The target is a bacterial DUF5615 domain-containing protein.

Target sequence: MKVLLDVGVSPRLRRPLREQLGVVAVESAELHNWGSLRDDELLAAAKRGGFTAFVTTDKRMAAEQPHAPVAIIAVDHGTRAGLVAGAAGIAEAIRSTRPGEHRLVPIARVRR

Starting binder sequence: LEREIEAIARAVPDPDDQDLIRRVGRANFGELRRLAREARASGGSPAARRAVRAQMQAIRNVHRVFAEEFGPDSEMIRKLRRLMRVEFRAAS

Here is the predicted structure of the unmutated complex.
């Protein structure tokens, strides 16, 4: 299982998410220079890279990609503190969501 | 190049972090070197030089992500900055 974090998702989520999921690769799309790809190109690149789940703040992408090659986990805020505090909920969504499916995970706003 | 990337990776304690740094470092600095060779072979065409600059920016993004995760003043980041300085100069 490999998890890709969209550019709008704080890279500080990586460690708490790995802790929740166990021995799992979690990587930011910025480390792969994928931040400028169109949505369909990004999801295809994620699949080719062996990623099975994609975490994003873009709820529209999740709804607009009904046959996505990876699971899409949409979070409603990208703030660092909120994402870290919500890591357990994000991990559960990743475990329960299959490619072609998506989930919205509510994230409490903890910083302005 | 391999020795410098290994030194950067070994500056952090977690073996999974070390592996990430090795993979990301090899891929990004390897690509910069490849693009720089292509730019020299093309006589410095504008398109080839744009590709080199884009890869430099990708490496700046790697630096920003790692600085956020590992600390901007960490030993790993100091070593990464040093390698960036050397490799960007060579590719320019």
């Amino acid at each position: 299982m490999k998890v890709l974090l969209d550019v709008g998702v704080s890279p500080r989520l990586r460690r708490p998410l790995r802790e929740q999921l166990g021995v799992v690769a979690v990587e930011s799309a910025e480390l792969h220079n994928w931040g400028s790809l169109r949505d369909d190109e990004l999801l295809a690149a994620a699949k080719r890279g062996g990623f099975t789940a994609f975490v994003t703040t873009d709820k529209r992408m999740a709804a607009e990609q009904p046959h996505a090659p990876v699971a899409i986990i949409a979070v409603d805020h990208g703030t660092r503190a909120g994402l870290v505090a919500g890591a357990a909920g994000i991990a559960e969504a990743i475990r329960s969501t299959r490619p072609g499916e998506h989930r919205l995970v509510p994230i409490a706003r903890v910083r302005r | 190049l391999e020795r410098e990337i290994e030194a950067i990776a070994r500056a952090v304690p977690d073996p999974d972090d070390q592996d990430l740094i090795r993979r990301v470092g090899r891929a990004n600095f390897g690509e910069l070197r490849r693009l720089a060779r292509e730019a020299r072979a093309s006589g410095g065409s504008p398109a080839a030089r744009r590709a080199v600059r884009a890869q430099m920016q990708a490496i700046r993004n790697v630096h920003r992500v790692f600085a956020e995760e590992f600390g901007p003043d960490s030993e790993m980041i100091r070593k990464l900055r040093r390698l960036m300085r050397v490799e960007f100069r060579a590719a320019s």

All structures described here were computed rather than measured, as was every verdict on whether a mutation strengthened, weakened or maintained binding.

The first round changed E to W at position 68, in the binder's third helix, and the design ranked lower than the starting sequence. The glutamate had hydrogen-bonded to target S10, rested against P11 and R12, and formed a salt bridge with R80. With tryptophan, the binder could not be placed reliably on the target. A bulky, uncharged ring probably suited this polar, arginine-rich patch poorly, and E68 was retained.

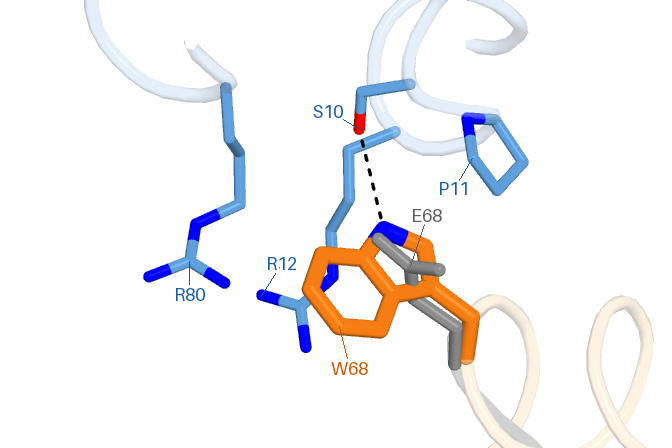
E to W at position 68 near target S10, P11, R12 and R80, with the old side chain in gray, the new one in orange and target residues in blue. Only one of the repeated predictions is pictured each time, with dashes for its possible hydrogen bonds; the text goes by what most predictions agree on, which may be fewer bonds.

Changing R to F at position 64, also in helix 3, left the ranking about level. The salt bridge to target E30 disappeared, and phenylalanine found no lasting partner. Nearby, binder N61 gained a hydrogen bond to E30 and V65 met target S28, while E68 traded its hydrogen bond to S10 and its packing on R12 for a backbone hydrogen bond with R12. These shifts may have offset the loss. The parent sequence stayed as it was.

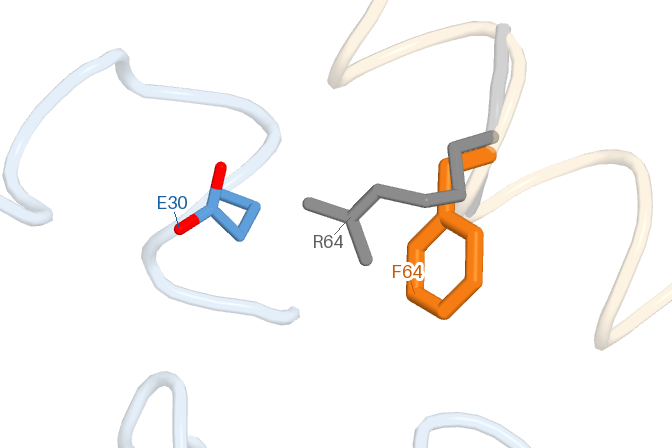
R to F at position 64, with target E30.

With D to H at position 14, in the loop before the binder's second helix, predicted binding was essentially unchanged. Aspartate had paired with target R18, whereas histidine only grazed R15; binder E68 also picked up a backbone hydrogen bond with target R12. The loop's salt bridge seemed dispensable, perhaps because binder D16 and D17 also engaged R18. The mutation was not adopted.

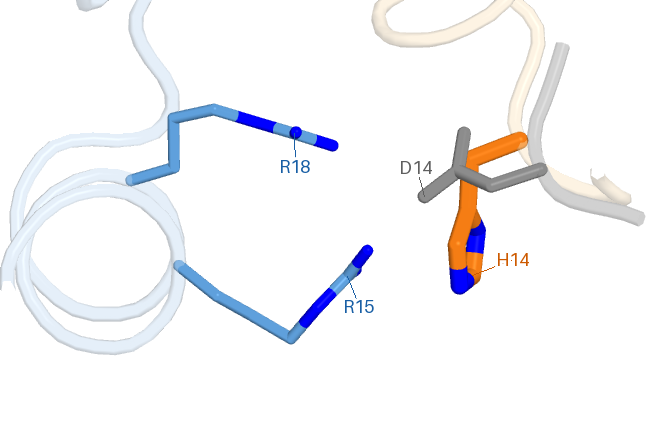
D to H at position 14, with target R15 and R18.

The next round changed E to L at position 69, in helix 3, and the design was predicted to bind more tightly. Glutamate had lain against target R14 and formed a salt bridge with it. Leucine kept the packing and extended it to P11. Binder D16 gained a backbone hydrogen bond with R14, while D14 and D17 lost their salt bridges to target R18. A proline ring and the aliphatic stem of an arginine offer a nonpolar surface, and covering it was apparently worth more than the lost charge pairs. This design became the parent sequence.

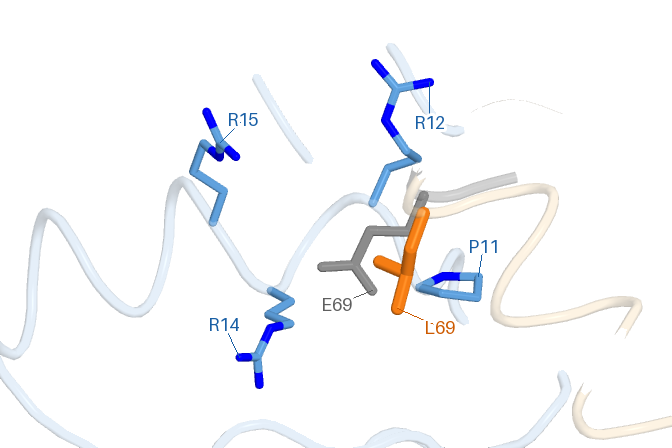
E to L at position 69, with target P11, R12, R14 and R15.

D to P at position 16, near the start of helix 2, made no appreciable difference to the ranking. Proline still leaned on target R18, but gave up aspartate's salt bridge to it and the backbone hydrogen bond with R14. Binder L20 also lost contact with R14. Proline is often comfortable in the first turn of a helix, which may be why it was tolerated. The parent sequence kept its aspartate.

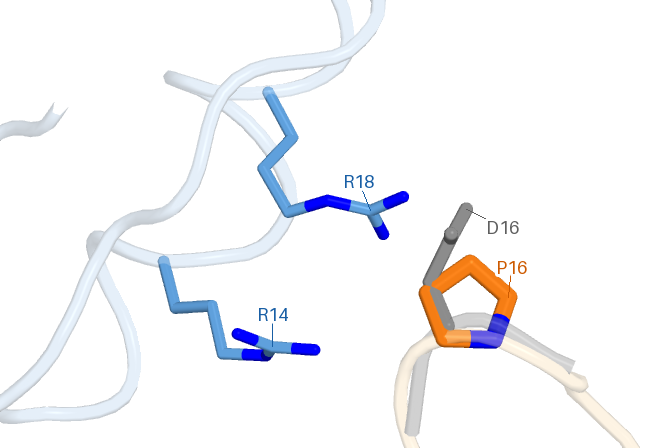
D to P at position 16, with target R14 and R18.

A design carrying R to K at position 64 ranked alongside the parent sequence. Lysine preserved the positive charge and the salt bridge to target E30, so the interface had no evident need for arginine's guanidinium group here. The mutation was not carried forward.

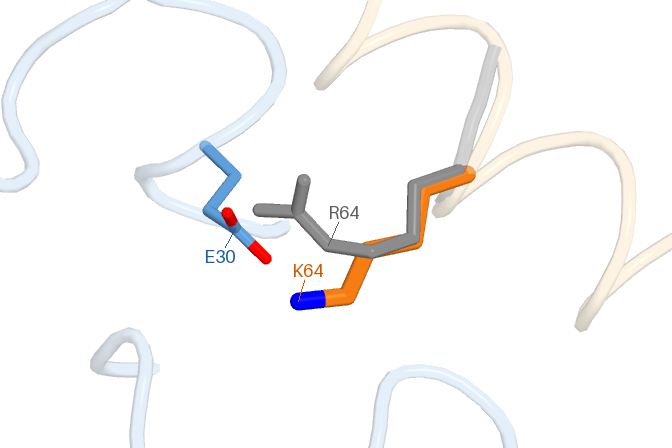
R to K at position 64, with target E30.

After D to E at position 16, the binder was predicted to bind about as well as before. The longer acid kept both the packing and the salt bridge with target R18, though the backbone hydrogen bond with R14 was absent. Together with the proline result, this suggested that the hydrogen bond contributed little. D16 stayed.

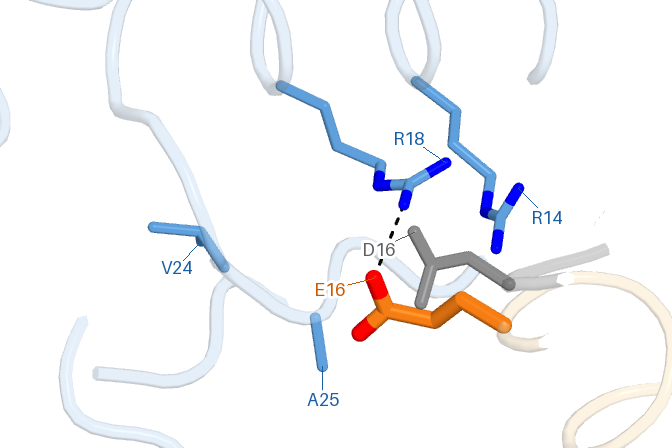
D to E at position 16, with target R14, R18, V24 and A25.

Changing L to I at position 20, in helix 2, sent the design far lower in the ranking. Leucine had nestled against target R14, E27 and L31, and the isoleucine variant yielded no dependable bound structure. The two residues are equally large and similarly hydrophobic, so shape was the likely cause. Isoleucine branches next to the backbone, which can crowd a close-fitting site and is less favorable in a helix. L20 was kept.

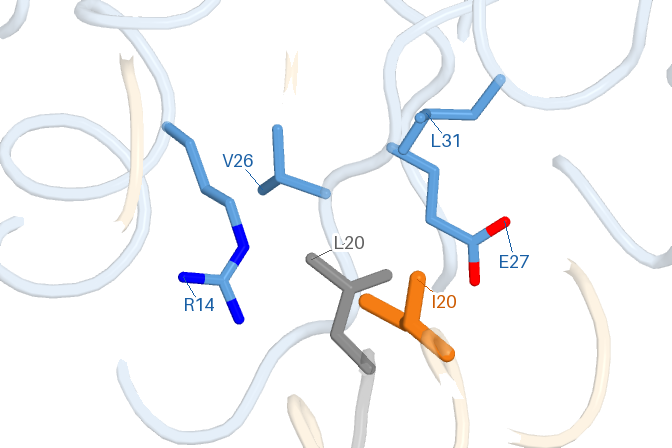
L to I at position 20, with target R14, V26, E27 and L31.

R to K at position 23, one helical turn further on, was predicted to bind far more weakly. Arginine had formed a salt bridge with E27 on a target strand; with lysine, the binder's placement became uncertain. Positive charge alone was therefore not enough, in contrast to position 64. Arginine's longer reach and its flat group of hydrogen-bond donors may have been needed to engage this carboxylate. The parent sequence retained R23.

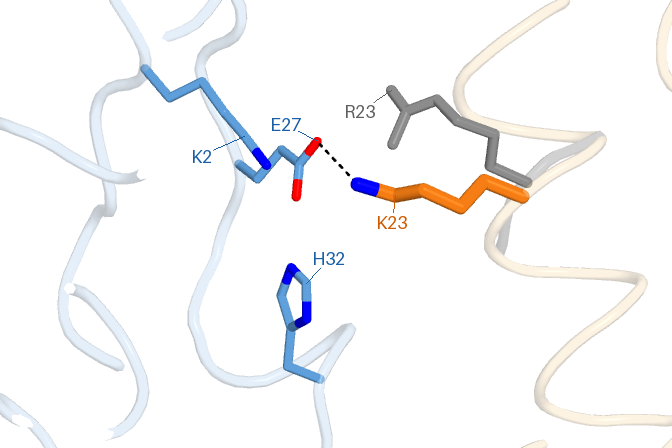
R to K at position 23, with target K2, E27 and H32.

The ranking held steady for R to Q at position 64. Neutral glutamine could not form the salt bridge to target E30 and made no persistent contact of its own. No compensating contacts appeared this time, which suggested that the bridge itself added little. The mutation was set aside.

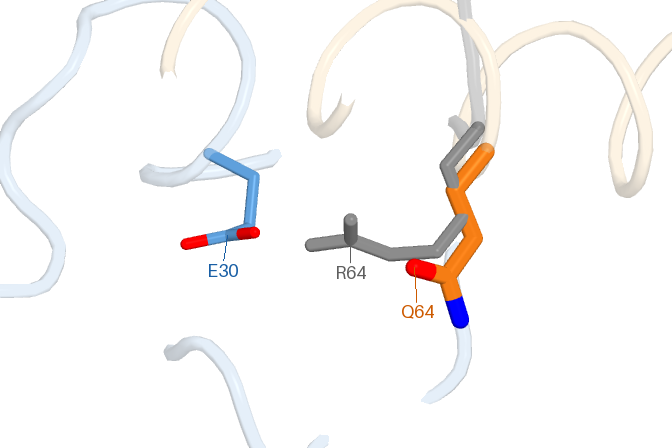
R to Q at position 64, with target E30.

For R to S at position 64, predicted binding again matched that of the parent sequence. The short serine side chain had no stable contact with the target, leaving E30 without this partner. Aromatic, basic, amide and small residues had now all performed alike here, as might be expected of a solvent-exposed position. Arginine remained in place.

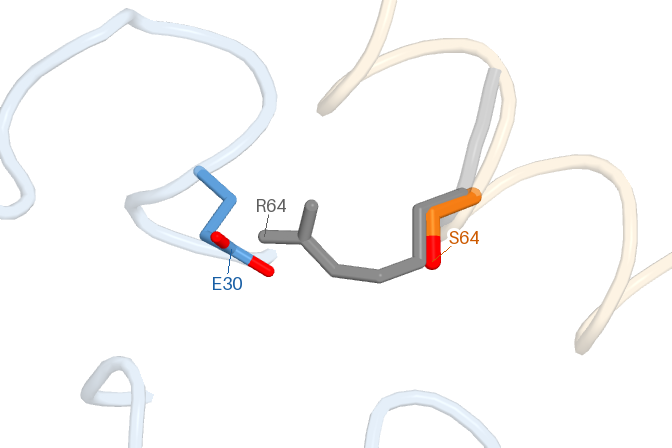
R to S at position 64, with target E30.

The following round changed F to L at position 66, in helix 3, and the design ranked far below the parent sequence. Phenylalanine had pressed against target L31, as had binder L20, V24, V62 and V65. With leucine, no convincing complex was obtained. The smaller side chain may have left a gap in this hydrophobic cluster or loosened the packing between the binder's own helices. F66 was preserved.

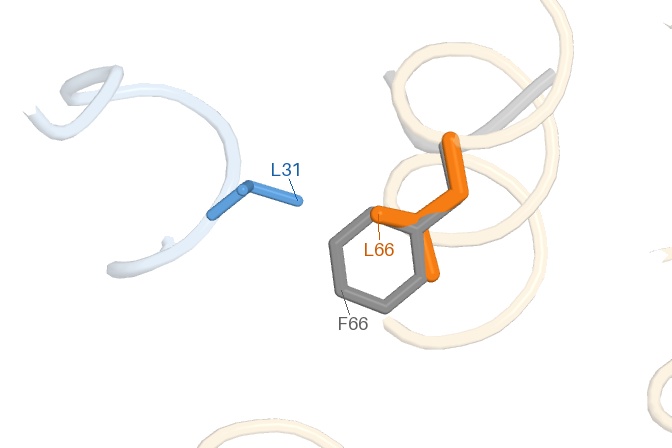
F to L at position 66, with target L31.

With N to Q at position 28, in helix 2, the design ranked higher. Asparagine had only brushed target L31. Glutamine, one methylene longer, hydrogen-bonded to the backbone of L31 and to N33, while binder A58 ceased to pack against N33. The extra length probably brought the amide within reach of polar groups bordering the hydrophobic cluster. Q28 joined L69 in the new parent sequence.

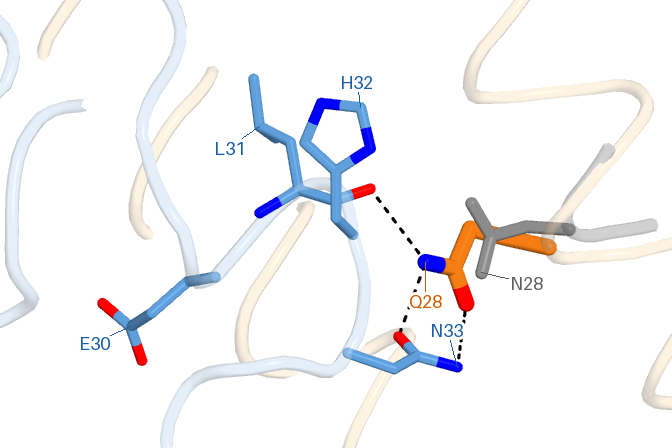
N to Q at position 28, with target E30, L31, H32 and N33.

D to L at position 16 neither raised nor lowered the ranking noticeably. Leucine packed against target R18 and V23 in place of aspartate's charge pairing, and binder D17 regained its salt bridge to R18. Every residue tried at position 16 had kept some packing on R18, and the negative charge appeared optional. The mutation was not taken up.

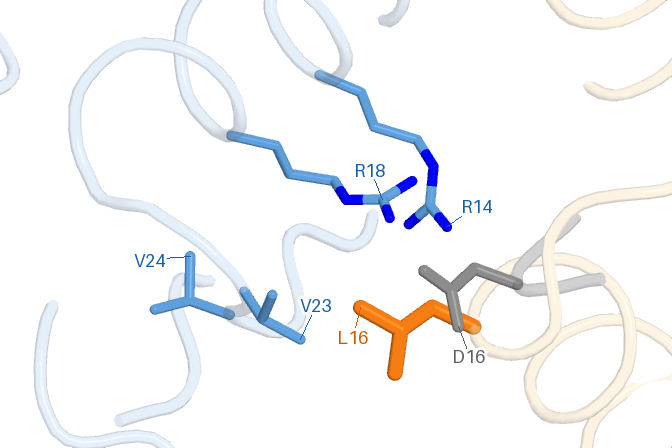
D to L at position 16, with target R14, R18, V23 and V24.

Changing Q to K at position 28 gave a design predicted to bind more weakly. Lysine kept the hydrogen bond to the backbone of target L31 but lost the one to N33, and binder L20 no longer packed against L31. An amide can both donate and accept hydrogen bonds, whereas lysine's amine only donates, which may explain the poorer fit. Q28 was retained.

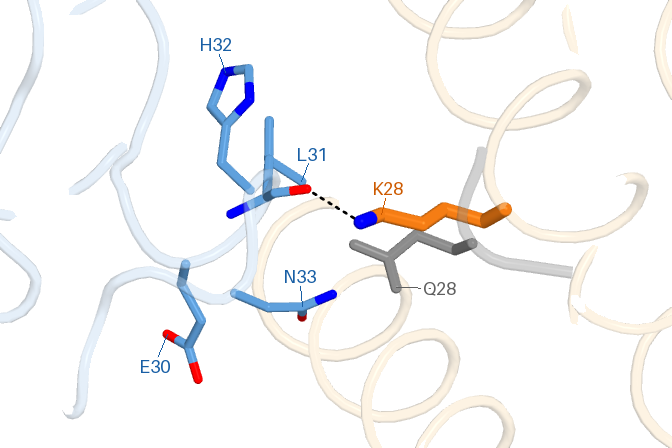
Q to K at position 28, with target E30, L31, H32 and N33.

Q to P at position 28 ranked lower than the parent sequence. The hydrogen bonds to target L31 and N33 vanished, and new packing between binder V65 and target S28 did not make up for them. Proline has no polar side-chain group and may also have distorted helix 2. Glutamine stayed, having outperformed asparagine, lysine and proline.

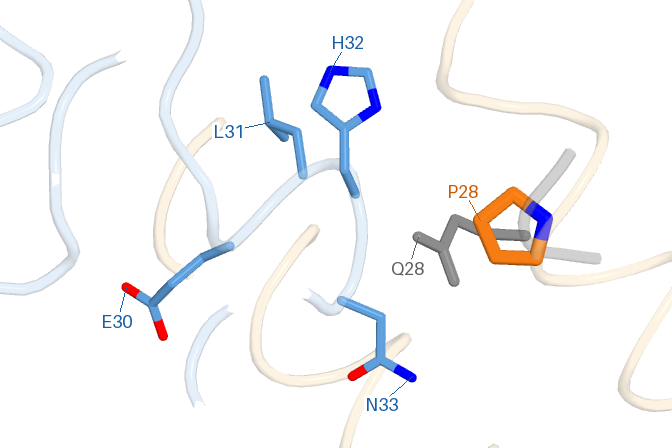
Q to P at position 28, with target E30, L31, H32 and N33.

With A to G at position 58, in helix 3, the binder was predicted to bind far more tightly. Alanine had made only glancing contact with target N33, and glycine was similarly marginal against E30 and N33. Binder V65 gained packing on target S28, but that contact had also appeared in designs that did not improve. The contacts thus did not explain so large a gain. Removing the methyl group may have let the helix settle more comfortably against the target. The mutation was kept.

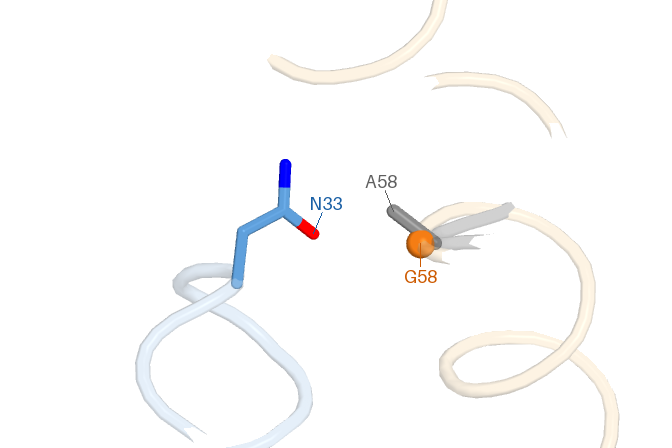
A to G at position 58, with target N33.

That design was the best overall, combining E to L at position 69, N to Q at position 28 and A to G at position 58. It ranked far higher than the starting sequence, and its interface was predicted with confidence.

Final binder sequence: LEREIEAIARAVPDPDDQDLIRRVGRAQFGELRRLAREARASGGSPAARRAVRAQMQGIRNVHRVFAELFGPDSEMIRKLRRLMRVEFRAAS

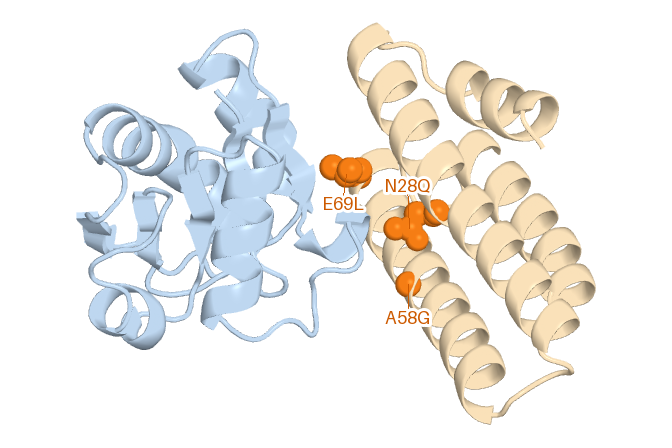
The whole final complex, with the target in pale blue, the binder in pale orange and the side chains that differ from the start as orange spheres.

For this target, the predictions favored a close-fitting hydrophobic cluster around its L31, supplied by binder L20, V24, V62, V65 and F66. Leucine at 20 and the aromatic ring at 66 were especially sensitive, while the valines were never varied. Beside the cluster, the preferred residues were arginine at 23 for target E27, glutamine at 28 for the L31 backbone and N33, and glycine at 58 close to N33. Near target P11, leucine was favored over glutamate at 69, where it also covered R14. Glutamate was favored at 68, against target S10, P11 and R12, although tryptophan was the only alternative tested.

The salt bridges from binder positions 14, 16 and 64 could each be given up with little predicted effect, and none of the replacements there helped. The predictions argued against tryptophan at 68 and against lysine or proline at 28. They argued most strongly against three seemingly conservative substitutions, isoleucine at 20, lysine at 23 and leucine at 66, where matching only the general hydrophobicity or charge of the original side chain was not enough.